The target is a DUF4248 domain-containing protein from a Bacteroidales bacterium: MVKKGKLLPSALNLSYVWLLFLKKSMEKKFETRTFGFGELAQLYFPHVTKSSASRMFGIWINSSSELTKKLTKLDWKKRQRYFTPKQVKTLIGHFDPPY

We start from an antibody Fv, its heavy chain (HC) and light chain (LC) each numbered sequentially: VH: QVQLQQSDAELVKPGASVKISCKASGYMFLFYNMHWAKQKPEQGLEWIGYIDPIFGIIKYNEKFKGKATLTADKSSSTAYMQLNSLTSEDSAVYFCKRGIYYHWGQGTTLTVSS VL: DIQMTQSPASLSVSVGETVTITCRASENILYLLAWYQQKQGKSPQLLVYADDILADGVPSRFSGSGSGTQYSLKINSLQSEDFGSYYCQHGFSAPFTFGGGTRLEIK

The predicted pose of the binder on its target:
């Protein structure tokens, strides 16, 4: 099972400007707001396609009955395409923030 | 059911090293960071650091750099914290924990005798 | 490093009273705060995380609230089993520091 921070071979060569932007973005504190499923998945699995990240994140979430129980109390549906702010707070509390 | 079983209490001499283990069960070990915390009697809790068990990516509280070394063994689902150059200030209960907030081990008491 | 200032350091109250414990962060932690209860000789037990989400099995008389830099744990209708030590911890950025603790004693 692919894990948070596990890297597929990445050919991304970032320019100096993009490296500064990414460093600045990674130094910013995580925000708790509404996220799209794929949007949040890509923060946790940044080195794969959004489709692959979504699949991996879905597997990750559903492998934990502890987590799915907590999310269900917050009206989460198994195939939901977004997370409410409270559901996001639950996820980052469960997995740690994605940086 | 998530369980974190820590190694037994240690009594050691100043200057020695100790390695505390934390065996995880009941969850996918590789999916979660393993964190460590220190608690001295009548004092608060201090966050030591975490390890990502797949890649060995480690983050330390600056206070514990050089003091603590975090490792993980994927095959046994066990995380380790080695404490070096022990002094009486290192006498404390040490906890492993899955993630920032959740599931704490039972604690390992370390006593550094003078 | 984000410093967590917890108050009060100790509190003596009667069963049935309402108690509020506060933590102030030195910078905005965007609701990423947890509260723990610790009984003597035991590991800390999570009460609340992400500011206001109750952990499984925690009585509804416990509630968290706050925003920005200031957060509170409220215990309504205090019960005898609620005595012990309470700690906050932020989850915003490493190091994930704890508050200094509050010892809650039953009068």
């Amino acid at each position: 099972m692919v894990k948070k921070g596990k890297l597929l071979p990445s050919a991304l060569n970032l320019s100096y400007v993009w490296l500064l932007f990414l460093k600045k973005s990674m130094e910013k504190k995580f925000e708790t707001r509404t996220f799209g499923f794929g949007e949040l998945a890509q923060l946790y699995f940044p080195h794969v396609t959004k489709s692959s990240a979504s699949r991996m994140f879905g597997i990750w979430i559903n492998s934990s009955s502890e987590l799915t129980k907590k999310l269900t109390k917050l009206d989460w549906k198994k195939r939901q395409r977004y997370f409410t702010p409270k559901q996001v707070k639950t996820l980052i509390g469960h997995f740690d923030p994605p940086y | 059911q998530v369980q974190l079983q820590q190694s037994d209490a240690e009594l050691v001499k100043p200057g020695a090293s100790v390695k505390i283990s934390c065996k995880a069960s009941g969850y996918m070990f590789l999916f979660y960071n393993m964190h460590w915390a220190k608690q001295k009697p009548e004092q608060g809790l201090e966050w030591i650091g975490y390890i990502d068990p797949i890649f060995g990516i480690i983050k330390y509280n600056e206070k514990f750099k050089g003091k603590a070394t975090l490792t993980a063994d994927k095959s046994s689902s066990t995380a380790y914290m080695q404490l070096n150059s022990l002094t009486s200030e290192d006498s404390a209960v040490y906890f492993c924990k899955r993630g920032i907030y959740y599931h704490w081990g039972q604690g390992t008491t370390l006593t550094v005798s003078s | 490093d984000i410093q967590m200032t917890q108050s009060p350091a100790s509190l003596s109250v009667s069963v049935g009273e309402t108690v509020t414990i506060t933590c102030r962060a030195s910078e905005n932690i965007l609701y990423l705060l947890a509260w723990y209860q610790q009984k003597q000789g035991k590991s800390p037990q999570l009460l609340v995380y992400a500011d206001d989400i109750l952990a499984d099995g925690v009585p509804s008389r416990f509630s968290g609230s706050g925003s920005g830099t200031q957060y509170s744990l409220k215990i309504n209708s205090l019960q005898s089993e609620d005595f012990g030590s309470y700690y906050c911890q932020h989850g915003f950025s490493a190091p994930f520091t704890f508050g200094g603790g509050t010892r809650l004693e039953i009068k």

Every structure and every effect on binding here is computed rather than measured.

The HC I54F + LC I53M mutant is predicted to bind better than the starting design. In CDR-L2, methionine keeps the isoleucine's contact with target K86 and trades T90 for K89. HC 54, in CDR-H2, has no consistent partner before or after. The antibody shifts, bringing LC L30 and Y31 against target F30, but we cannot say which substitution is responsible. Both go into our template, the best design so far, on which each new mutant is built.

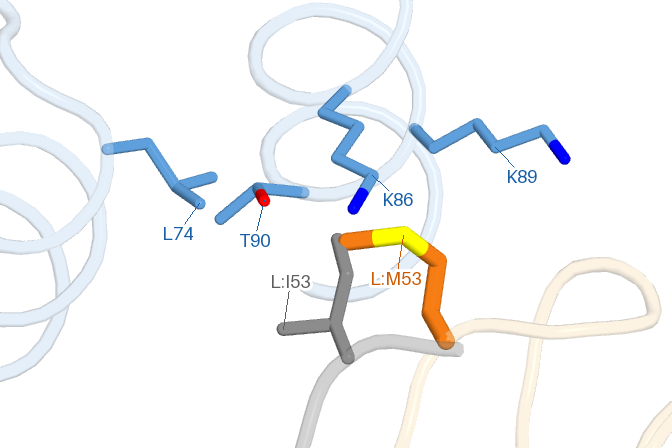
LC I53M is shown with the old side chain gray, the new one orange, and target residues including K86, K89 and T90 blue. Here and below, any dashes link polar atoms that lie close in one sampled model; some don't hold up in repeat predictions, and the text doesn't count them.

The binder bearing HC G99R + LC L30D is expected to stick far less well than the template. In CDR-H3, glycine only grazes target D96, whereas arginine lies against H94, F95 and D96 and hydrogen-bonds to H94. In CDR-L1, aspartate gives up leucine's contacts with target E27 and F30 for the T32 backbone and the like-charged E31. Meanwhile HC R98 and H103 lose their bonds to target E66, so the new contacts may cost more than they bring.

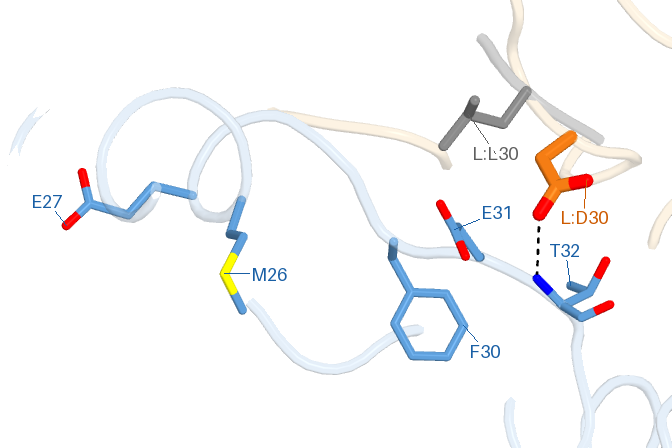
LC L30D is shown with target E27, F30, E31 and T32.

In the HC F31H mutant, the modelled interaction is strengthened. Phenylalanine at this CDR-H1 position rests on target W60 and S63. Histidine still lies against W60 and hydrogen-bonds to both, suggesting that a small polar ring suits the site. HC F54 also settles onto target M56 and W60, although CDR-L1 loses contacts with target F30. This becomes the template.

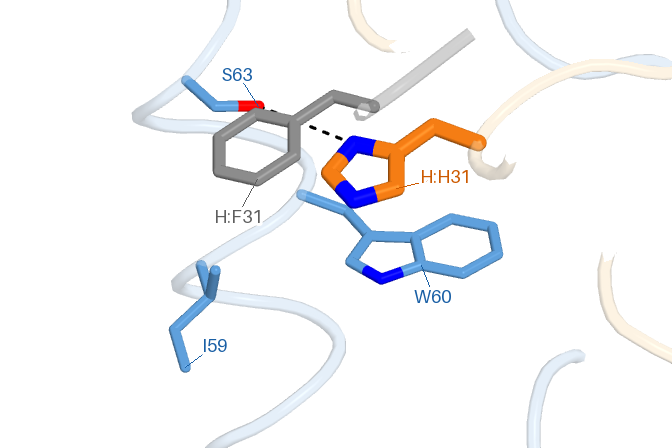
HC F31H is shown with target I59, W60 and S63.

For HC R98G + LC Y31V + LC Y49F, the prediction is a large setback. In the template, the CDR-H3 arginine forms a salt bridge with target E66, the CDR-L1 tyrosine touches target E31, K89 and I92, and the framework tyrosine covers target T90 and G93. The mutant cannot be placed reliably on the target, so the missing charge is only one possible cause.

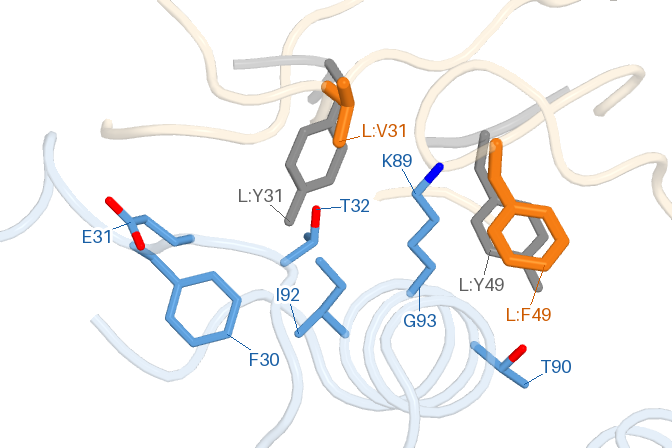
LC Y31V + LC Y49F is shown with target E31, K89, T90, I92 and G93.

For HC I100L + LC F92L + LC F96L, predicted affinity stays about level. At HC 100 in CDR-H3, leucine loses isoleucine's packing against target D96 and Y99 but keeps the backbone hydrogen bond to D96. In CDR-L3, LC 92 remains peripheral and LC 96 still meets target Y99. Leucines seem adequate despite a shift in pose, but the template stays.

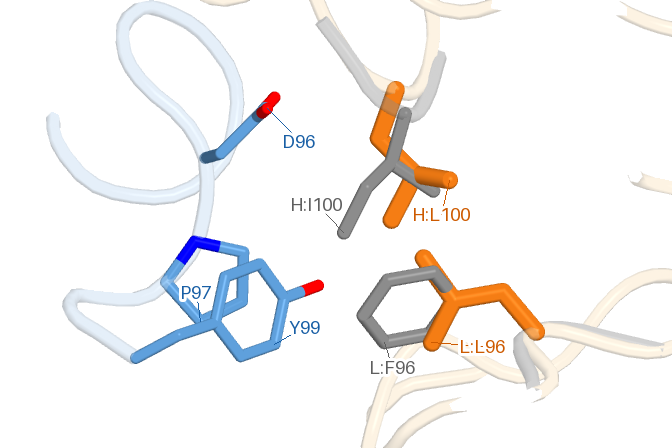
HC I100L + LC F96L is shown with target D96, P97 and Y99, the old binder overlaid on the new pose.

The HC F54L + LC Y31H + LC F92L mutant is predicted to bind far worse. HC 54 lets go of target F45, M56 and W60, and LC 31 of target E31, K89 and I92. LC 92 stays marginal as the antibody shifts, and a new salt bridge from LC E27 to target K29 does not compensate. Since LC F92L also appears in the preceding, neutral mutant, suspicion falls on the other two substitutions.

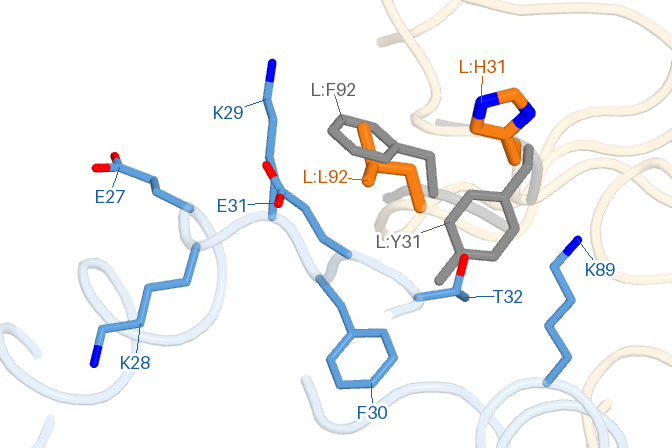
LC F92L + LC Y31H is shown with target K29, F30, E31 and K89.

The binder bearing HC Y32T is expected to hold about as well as the template. This CDR-H1 tyrosine hydrogen-bonds to target H94 and leans on H94 and F95; threonine just bonds to the H94 backbone. Among several gains and losses elsewhere, HC H31 picks up target F95, perhaps covering for the missing ring. We keep the template.

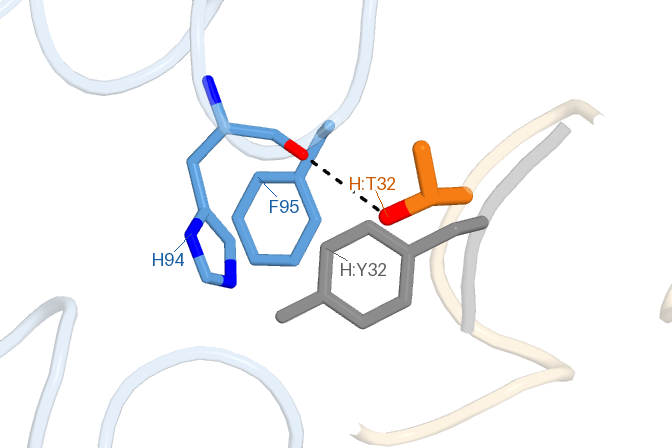
HC Y32T is shown with target H94 and F95, the old binder overlaid on the new pose.

In the HC G99L mutant, the computed interaction is greatly weakened. Leucine presses on target H94, F95 and D96, where glycine makes almost no contact, but HC F54 loses target M56 and HC H103 loses its bond to target E66. Arginine here also came with losses at E66, so I infer that bulk at this position disturbs the fit elsewhere.

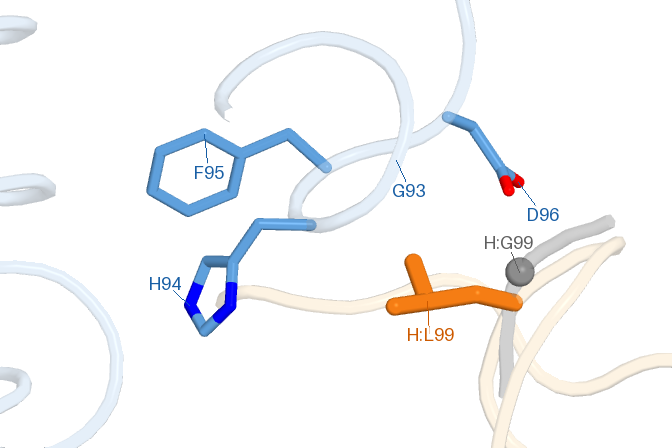
HC G99L is shown with target G93, H94, F95 and D96.

For HC L30I + HC Y32W, the predicted result is a major setback. Of these CDR-H1 residues, the leucine only brushes target W60, while the tyrosine engages target H94 and F95. Tryptophan may be too large there, but with no trustworthy pose and two substitutions at once, that remains a guess.

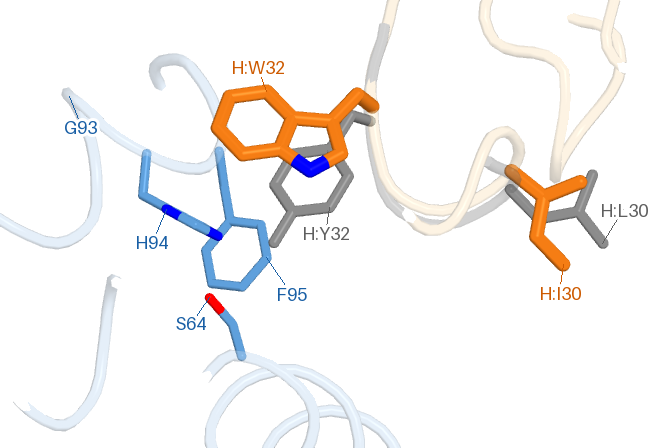
HC L30I + HC Y32W is shown with target S64, H94 and F95.

For HC Y32H + HC Y101F + LC G91A, predicted affinity rises. Histidine retains the packing against target H94 and F95 and hydrogen-bonds to the H94 backbone, combining features of tyrosine and threonine. HC 101 in CDR-H3 still sits on target G93, and LC 91 in CDR-L3 keeps its backbone bond to target Y99. HC H31 loses its bond to target S63. These small differences do not clearly explain the gain, and all three substitutions enter the template together.

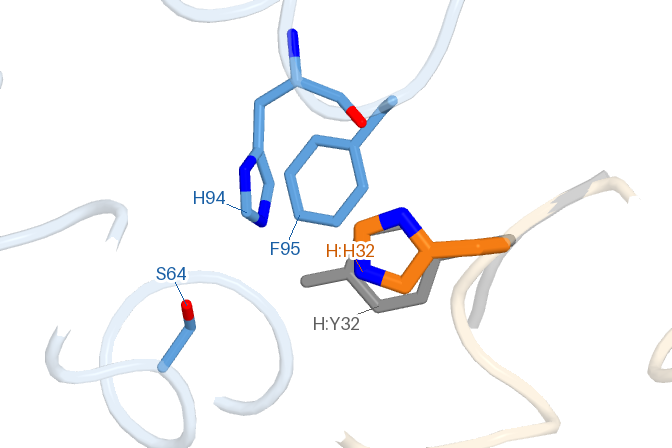
HC Y32H is shown with target S64, H94 and F95.

The HC F54L + HC F55Y + LC F96Y mutant is predicted to bind far worse. The two CDR-H2 phenylalanines cover target M56, W60 and F45, and the LC phenylalanine meets target Y99. All three replacements make only glancing contact. A smaller side chain or an added hydroxyl may suit these largely nonpolar surfaces poorly, though we cannot separate the effects.

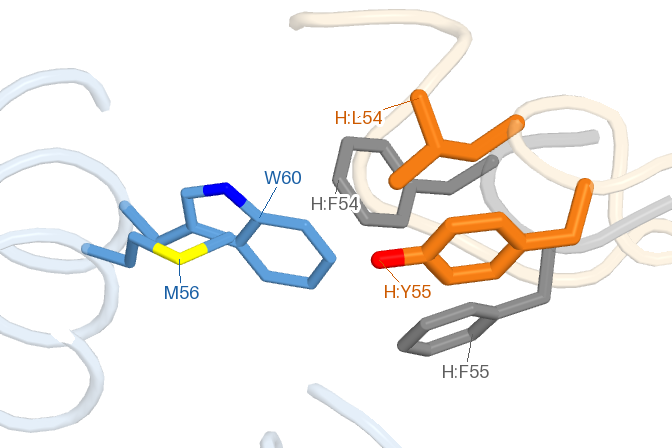
HC F54L + HC F55Y is shown with target M56 and W60, the old binder overlaid on the new pose.

The binder bearing HC H32Y + HC F54I + LC Y31F is expected to stick much more weakly than the template. The restored tyrosine still engages target H94 and F95, but isoleucine loses target M56 and W60. Without its hydroxyl, LC 31 keeps target F30 and K89 and drops E31 and T32. The pose moves, and HC H31 no longer bonds to target W60. Again, removing HC F54 accompanies a large loss.

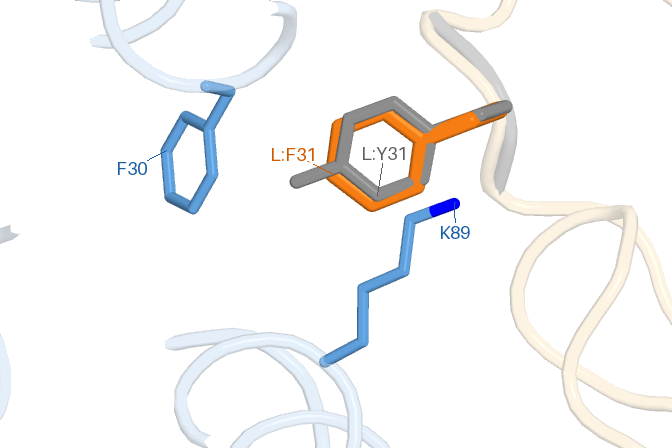
LC Y31F is shown with target F30 and K89, the old binder overlaid on the new pose.

In the HC I100V mutant, the modelled interaction is essentially preserved. Valine, one carbon smaller, keeps both the packing and the backbone hydrogen bond to target D96. That extra carbon seems to matter little, and the template is unchanged.

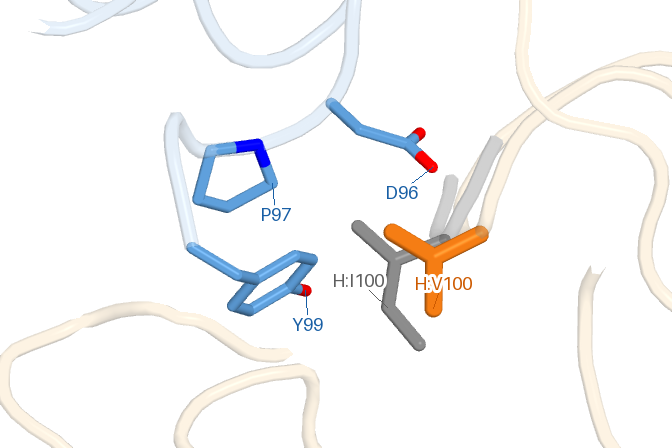
HC I100V is shown with target D96, P97 and Y99.

For HC H31Y + LC L32I + LC Y49R, the prediction is a severe setback. The antibody adopts a different pose altogether. HC 31 moves from target W60 to K89, LC 32 in CDR-L1 from target P97 to F45 and W60, and LC 49 from target T90 and G93 to F95, P97 and P98. With so much rearranged, no single contact explains the result.

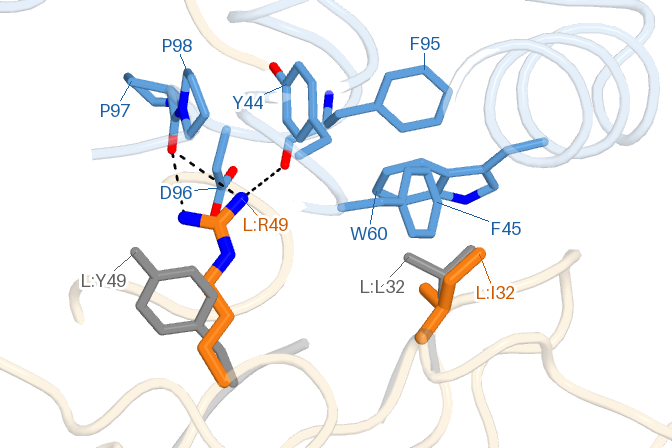
LC L32I + LC Y49R is shown with target F45, W60, F95, P97 and P98, the old binder overlaid on the new pose.

For HC H31Y alone, predicted affinity falls sharply. Tyrosine touches target W60 and S63 but lacks histidine's hydrogen bond to W60. The antibody shifts, HC F54 leaves target M56, and HC R98 and H103 both release target E66. Histidine thus outperforms both phenylalanine and tyrosine here, plausibly because its compact ring can pack and hydrogen-bond at once.

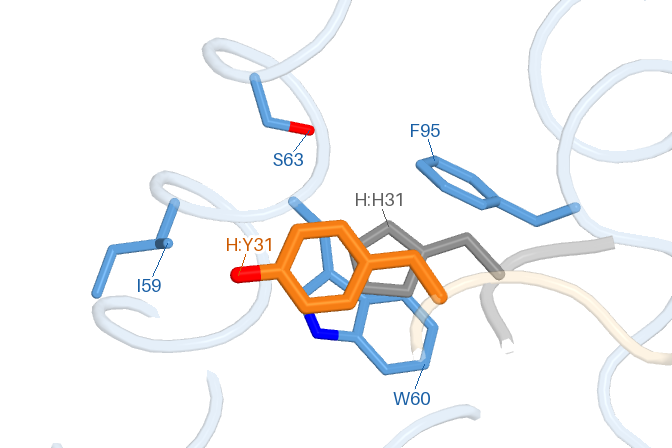
HC H31Y is shown with target I59, W60, S63 and F95.

The HC I100L + LC F92V mutant is predicted to bind about as well as the template. Leucine again keeps the backbone bond to target D96 while losing the packing. LC 92 exchanges a faint contact with target Y99 for one with K29, which LC E27 and N28 also engage, but LC Y31 loses target F30 and K89. The changes appear to cancel, and we keep the template.

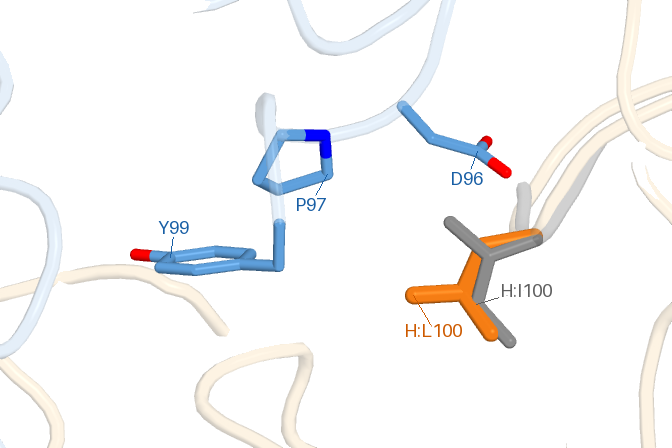
HC I100L is shown with target D96, P97 and Y99.

The best design overall carries HC F31H + HC Y32H + HC I54F + HC Y101F + LC I53M + LC G91A. Its interface is modelled with confidence, and it is predicted to bind far better than the start.

Here is its sequence: VH: QVQLQQSDAELVKPGASVKISCKASGYMFLHHNMHWAKQKPEQGLEWIGYIDPFFGIIKYNEKFKGKATLTADKSSSTAYMQLNSLTSEDSAVYFCKRGIFYHWGQGTTLTVSS VL: DIQMTQSPASLSVSVGETVTITCRASENILYLLAWYQQKQGKSPQLLVYADDMLADGVPSRFSGSGSGTQYSLKINSLQSEDFGSYYCQHAFSAPFTFGGGTRLEIK

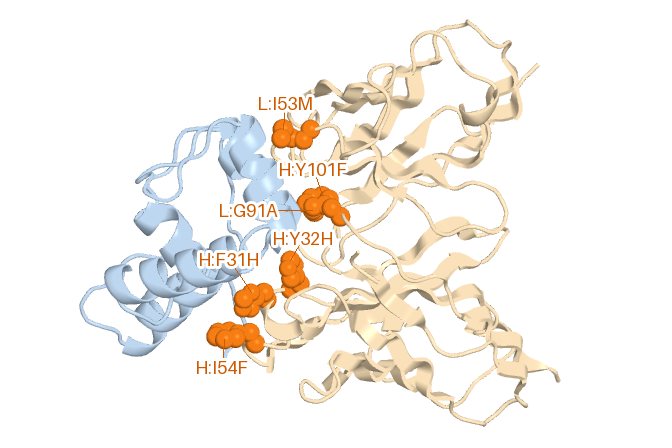
The final complex is shown with the target pale blue, the binder pale orange, and side chains that differ from the start as orange spheres.

So what does this target want? The predictions favor histidine at HC 31 against target W60, the one gain traced to a single substitution. They favor phenylalanines at HC 54 and 55 over target M56, W60 and F45, and tyrosine at LC 31 against target F30 to T32 and K89, though that evidence comes from combined substitutions. At HC 32, histidine, tyrosine and threonine can all bond to target H94.

The best model also retains polar anchors: HC R98 and H103 on target E66, HC N33, H35 and the HC 100 backbone on target D96, and LC D52 on target K89. Isoleucine, leucine and valine all serve at HC 100, and LC 92 tolerates smaller nonpolar residues. The predictions argue against adding bulk at HC G99, enlarging the ring at HC 31, and gaining new contacts at the price of the salt bridge to target E66 or the cover over target W60.